Q: What surface does the binder cover on its target, an SRPBCC family protein? These are the starting sequences.

Target: MFRIHVERVLEKDIESVFKAISDHARYSRFPGVSKSLLIEEGRGEKNGTGALRIIGAGRLELTERITRFERPNRMHYQIEKSSPFAVQHTKGEIVLKPEGEQTRVTWVSEGHVQVPLLGGVMDRLAERSFSRAFNSLLKSIDRL

Minibinder, 63 residues: QSTREKIKRIAKRIVARYKEKNPSVNEEDYLIILYFIDEDDLEEFEREFARILDRIEEEEDER

Predicted starting complex, target first:
């Protein structure tokens, strides 16, 4: 099982941070993201619950459904499809809390990379790679 | 010979043994793993791949 947990305090206010995190079509502005598409709009809000996005990083492509959306504090998502490897995704959660003029962001993703013989190694690689990627993405939001 | 090349050779041996029983497996899909390993992590992941290969070879010797 991979268990990714990134926590960071950003200098921007919670509404600005949530807007950046929920802007599915513009994720390719973040480091390491080569593709970002909103392919189905959500209910209520365009980027909200029910939205379906494609996020690409090199040859990795993730199709993700937004499953919970509570502006400005919480967004949940589920990987529904992934290429080139299948992922059993059990948790995808981004939670924001105001801390004065700053915002604390907690990003959790859990699952298992389904690769015969190598699933354990792939889970450890996912933990390292996505922990770095999530942290870099959050750092870049402070510079928007 | 670089650490990334060592990992590639180990991964090829692992996949080759898996393909003997599962011929539809695409070796190229496994080898793309190498492009996701950051330079700082190469030695750690070399050890992980080596451990997997050693276990497979141990199981073969027990037969």

A: It covers a hydrophobic target loop, V115 to L118, and the following helix, where V121, M122 and L125 lie beside R124, R128 and R132. Target R59 and F85 contribute from other loops. All structures and binding effects here are computed, not measured.

Q: What does I37->Y do in the binder loop after helix 2?

A: Predicted affinity is far lower. I37 rests against target L125, whereas the tyrosine variant cannot be placed reliably. The ring may be too bulky there.

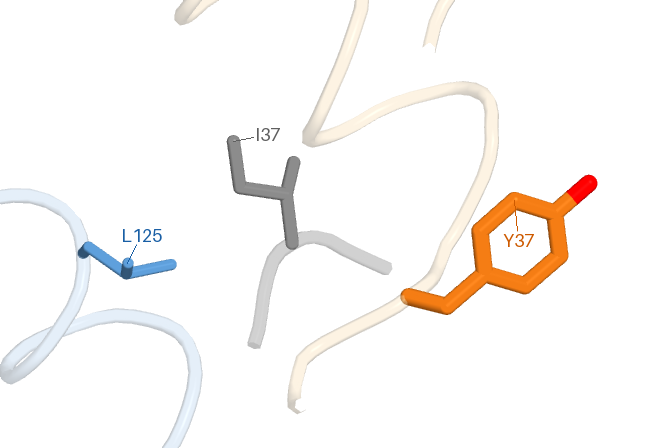
I37->Y overlaid on the earlier pose near target L125, with the old side chain gray, the new one orange and target residues blue. Throughout, dashed lines are the polar contacts of just the one model drawn; the discussion ignores those that don't recur across predictions.

Q: And I52->V, in helix 3?

A: It is predicted to be beneficial, and this variant becomes the incumbent. Isoleucine touches target L118 and V121; valine keeps L118, while binder E48 picks up V121 and binder D41 packs against target R128. Trimming a carbon may let the helix settle closer.

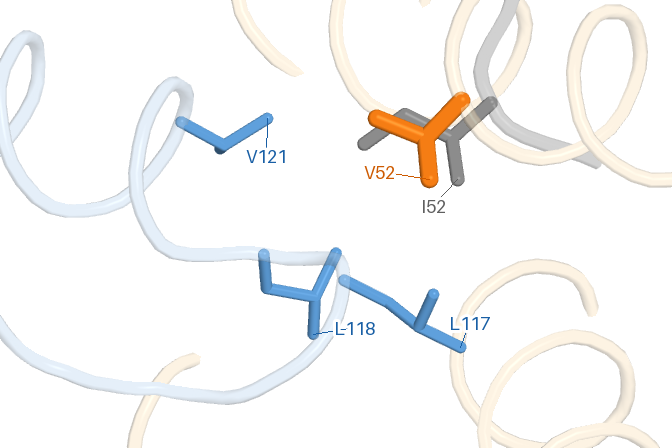
I52->V with target L117, L118 and V121.

Q: What about Y18->M, in helix 1?

A: Predicted affinity is much higher, so the mutation is kept. Methionine retains tyrosine's contacts with target P116 and L117 and adds L118, suggesting that a flexible, nonpolar chain fits this loop better than a ring. Binder D29 also gains a salt bridge to target R59.

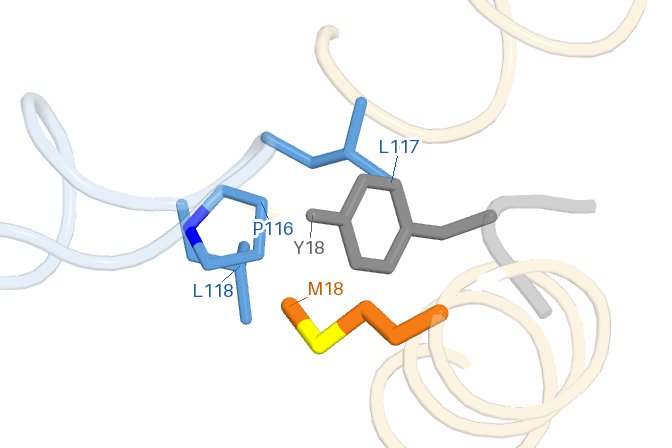
Y18->M with target P116, L117 and L118.

Q: How does E48->V fare in helix 3?

A: Predicted affinity is lower. Valine still meets target V121 and R124 but loses the salt bridge to R124, and binder V52 loses target L117 and L118. A beta-branched residue may sit poorly at this point in the helix.

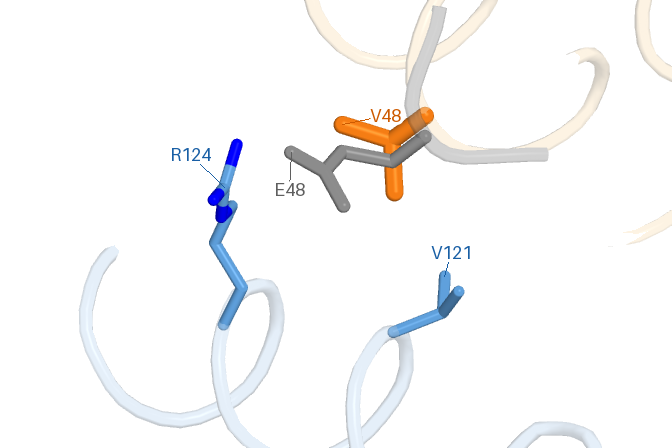
E48->V with target V121 and R124.

Q: And F45->Y, in the same helix?

A: It is predicted to be strongly deleterious. F45 lies against target V121, R124, L125 and R128. Tyrosine keeps the packing with V121 and L125 and hydrogen bonds to the backbone of R124 and L125, which probably fails to repay the cost of burying a hydroxyl.

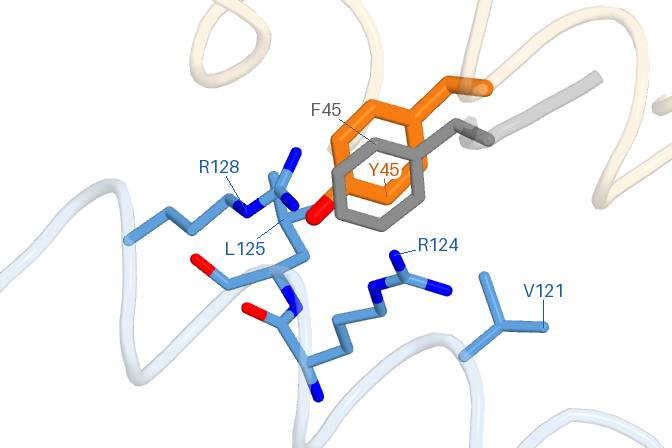
F45->Y with target V121, R124, L125 and R128.

Q: What happens with I32->Q in helix 2 together with E48->Q?

A: The pair gives higher predicted affinity and joins the incumbent. Q32 keeps isoleucine's contact with target R59 and adds a hydrogen bond to it. Q48 stays against target V121 and R124 without the salt bridge. Neither mutation can be credited alone.

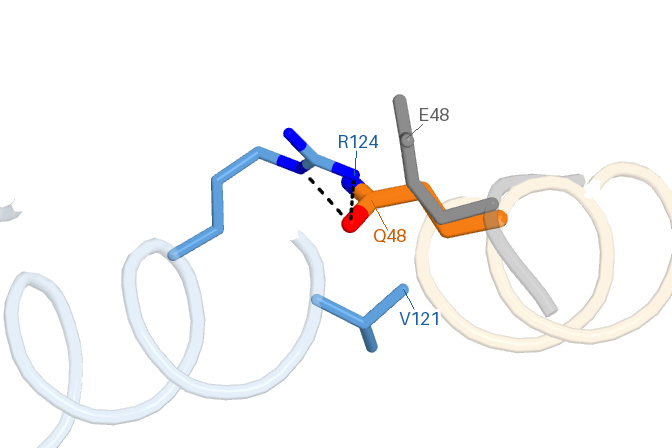
E48->Q with target V121 and R124.

Q: How about S24->G in the loop after helix 1, with D29->Y in helix 2?

A: Together they are predicted to be neutral, so the incumbent stays. Position 24 has no lasting target contact either way. Y29 trades the salt bridge to target R59 for a hydrogen bond to the backbone of target P84, perhaps an even exchange.

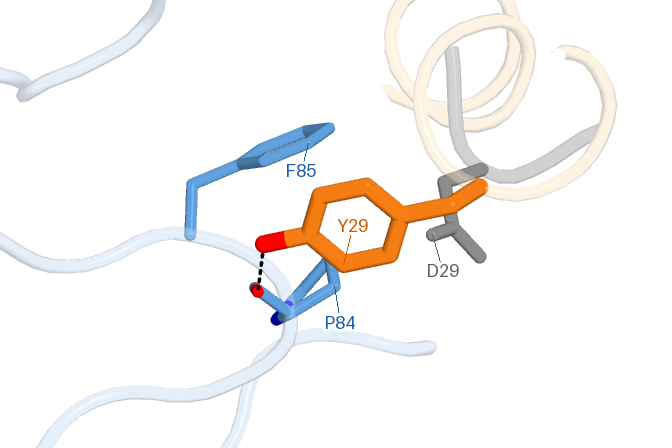
D29->Y with target P84 and F85, the old binder overlaid on the new pose.

Q: And F36->V, in helix 2?

A: Predicted affinity hardly moves. In the incumbent, F36 only grazes target A57, L125 and S129, and valine still brushes the latter two, so there seems little to lose.

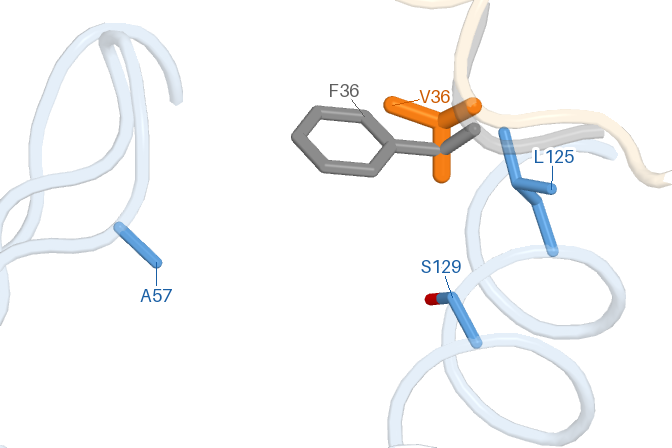
F36->V with target A57, L125 and S129.

Q: What does Q48->F do?

A: It is predicted to be neutral. Both residues lie against target V121 and R124. The position apparently accepts either an amide or a ring, and neither is beta-branched like valine.

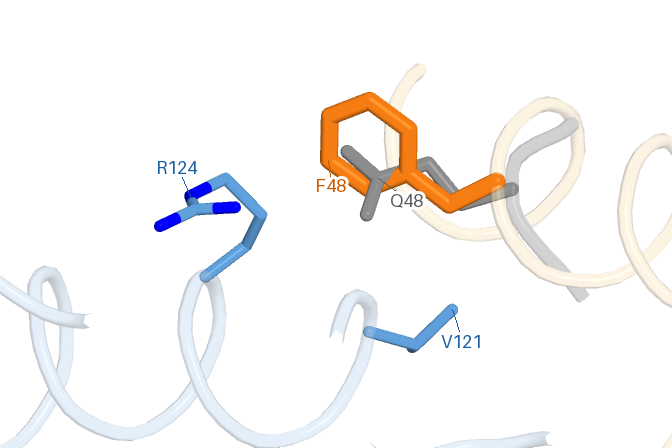
Q48->F with target V121 and R124.

Q: What about Y35->D in helix 2, with I37->V?

A: Predicted affinity is about the same. Neither residue at 35 steadily engages the target, and V37 preserves the contact with target L125, consistent with a site suited to compact aliphatic chains.

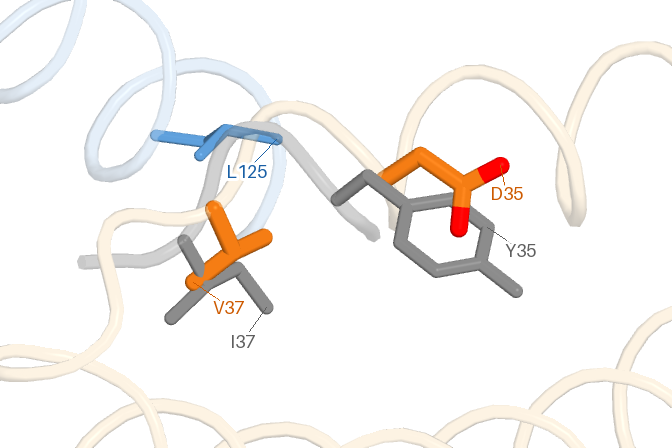
I37->V and Y35->D with target L125.

Q: And D29->Y combined with F36->V?

A: This variant has far lower predicted affinity. The pose shifts: Y29 loses the salt bridge to target R59 and lies against target F85 and V115, while V36 moves to target R59, P84 and F85. Binder M18 loses target P116 and L118. Mutations tolerated in other variants may together leave helix 2 poorly anchored.

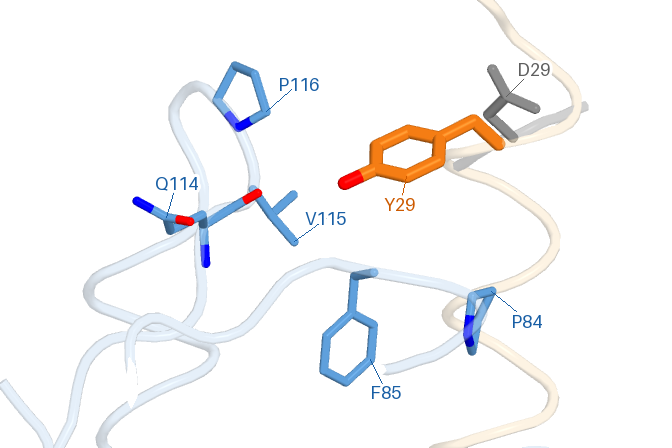
D29->Y with target P84, F85, Q114, V115 and P116, the old binder overlaid on the new pose.

Q: How do E44->D and F45->T fare in helix 3?

A: They are predicted to be deleterious. The salt bridge from position 44 moves from target R128 to R124, and threonine keeps only target L125 among the ring's partners. Lost packing is a plausible cause, though the mutations are not separated.

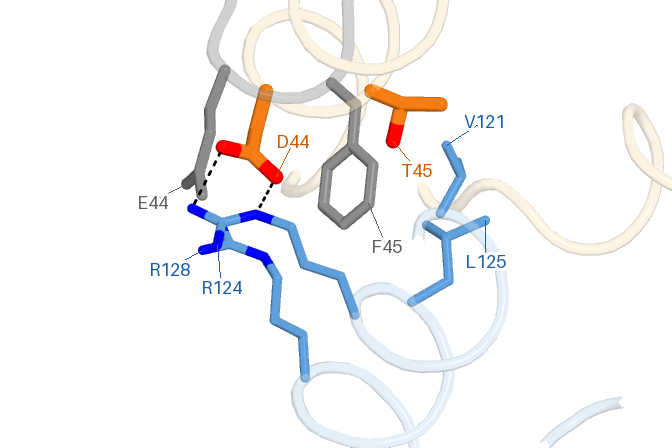
F45->T and E44->D with target V121, R124, L125 and R128.

Q: What about Y35->D with D61->A, near the end of helix 3?

A: Predicted affinity is essentially unchanged. Neither position holds a stable contact with the target, before or after.

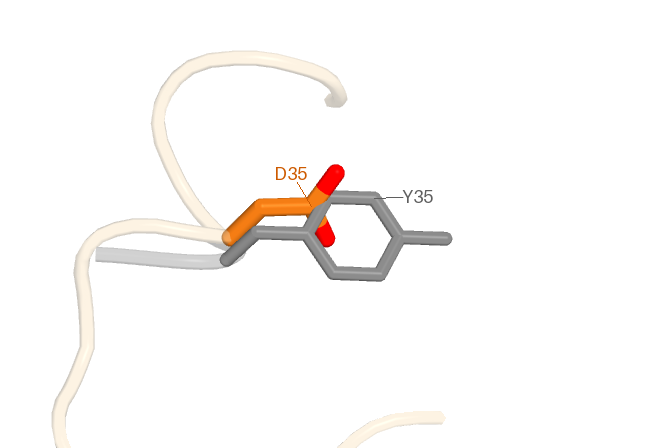
Y35->D, with no target residue close enough to draw.

Q: And M18->F?

A: Predicted affinity is much lower. Phenylalanine touches target P116 and L117 but misses L118, as tyrosine does, and binder D29 loses target R59, P84 and F85. This again suggests that a rigid ring fits the loop poorly.

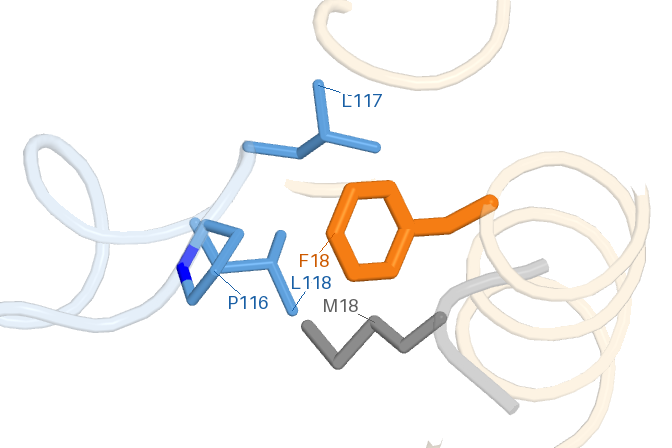
M18->F with target P116, L117 and L118.

Q: What does D29->Y do alone?

A: The prediction is neutral. Packing with target P84 and F85 persists, and a hydrogen bond to the P84 backbone replaces the salt bridge to target R59. Since F36->V is also neutral alone, their large predicted penalty belongs to the combination.

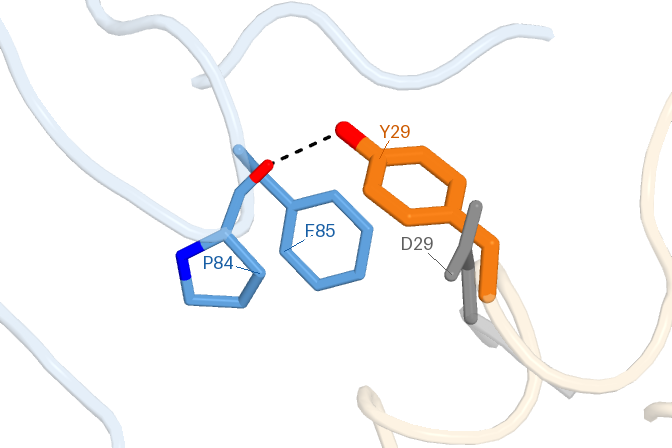
D29->Y with target P84 and F85, the old binder superimposed on the new pose.

Q: And Y35->D alone?

A: It leaves predicted affinity about level. Neither tyrosine nor aspartate has a steady target partner here, which may explain why the added charge matters little.

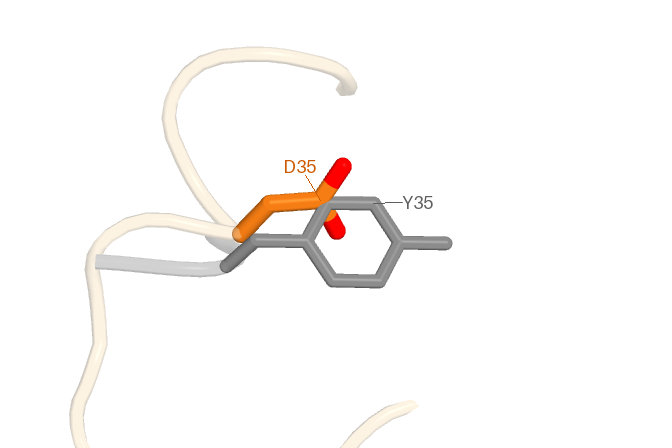
Y35->D, with no target residue in drawing range.

Q: How about F49->V, in helix 3?

A: The mutation is predicted to be highly deleterious. F49 spans target L118 and V121, whereas valine reaches only V121. The larger side chain seems necessary to bridge the target's loop and helix.

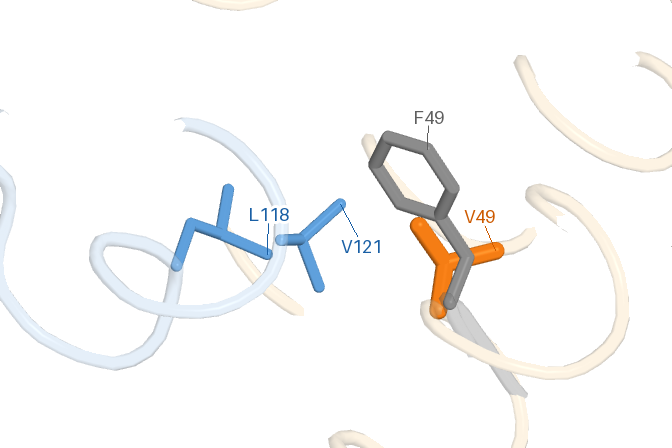
F49->V with target L118 and V121.

Q: And F45->D?

A: Predicted affinity is far lower, and no dependable pose emerges. Although target R124 and R128 are nearby, aspartate probably cannot replace the ring's nonpolar packing against them and against target V121 and L125.

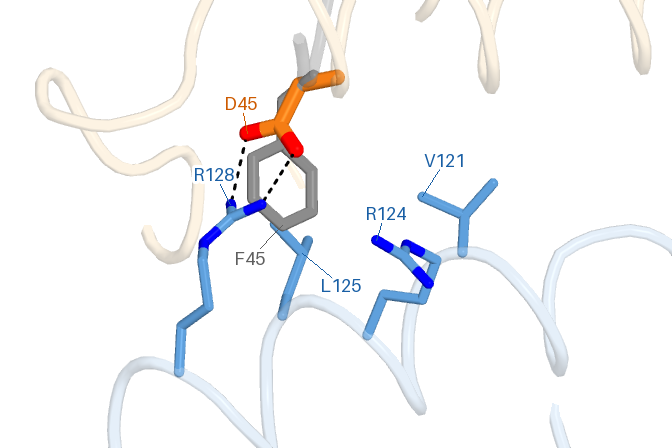
F45->D with target V121, R124, L125 and R128.

Q: What about M18->G with Q32->W?

A: The pair is predicted to be strongly deleterious, and the binder's placement becomes uncertain. Glycine removes the side chain covering target P116, L117 and L118, while tryptophan replaces the amide bonded to target R59. Either or both could be responsible.

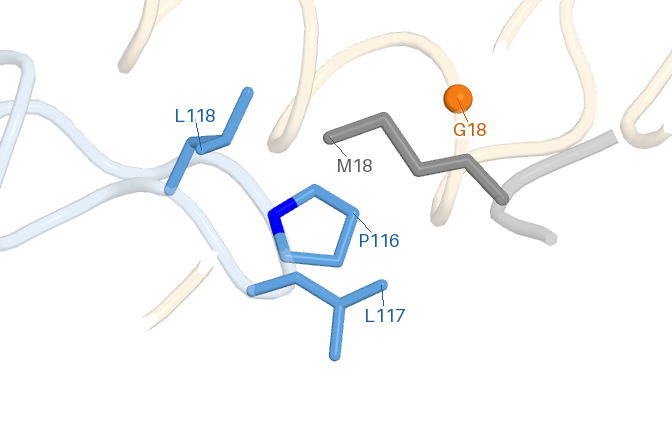
M18->G overlaid on the earlier pose, with target P116, L117 and L118.

Q: Which design is best overall?

A: The incumbent carrying Y18->M, I32->Q, E48->Q and I52->V. Its predicted affinity is far higher than the starting design's, and its interface is modelled with confidence.

Final sequence: QSTREKIKRIAKRIVARMKEKNPSVNEEDYLQILYFIDEDDLEEFERQFARVLDRIEEEEDER

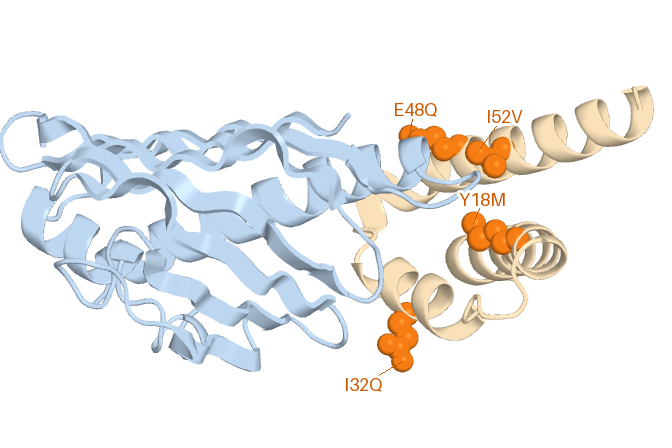
The final complex, with the target pale blue, the binder pale orange and side chains that differ from the start as orange spheres.

Q: So what does this target want from a binder?

A: The predictions favor closely fitted nonpolar side chains over the target's loop and helix. On the binder, that means flexible methionine at 18, phenylalanine at 45 and 49, valine over isoleucine at 52, and a compact aliphatic residue at 37, supported by I14, Y30 and I33.

Around that core, the favored design meets the target's arginines with polar groups: binder D41 and E44 pair with target R128, D41 also with target R132, and binder D29 and Q32 with target R59. Binder position 48 accepts glutamine or phenylalanine, and 24, 35 and 61 tolerate the changes tried.

The predictions argue against rings at 18, tyrosine at 37, polar or charged replacements at 45, valine at 48 or 49, and combining D29->Y with F36->V, even though each is neutral alone.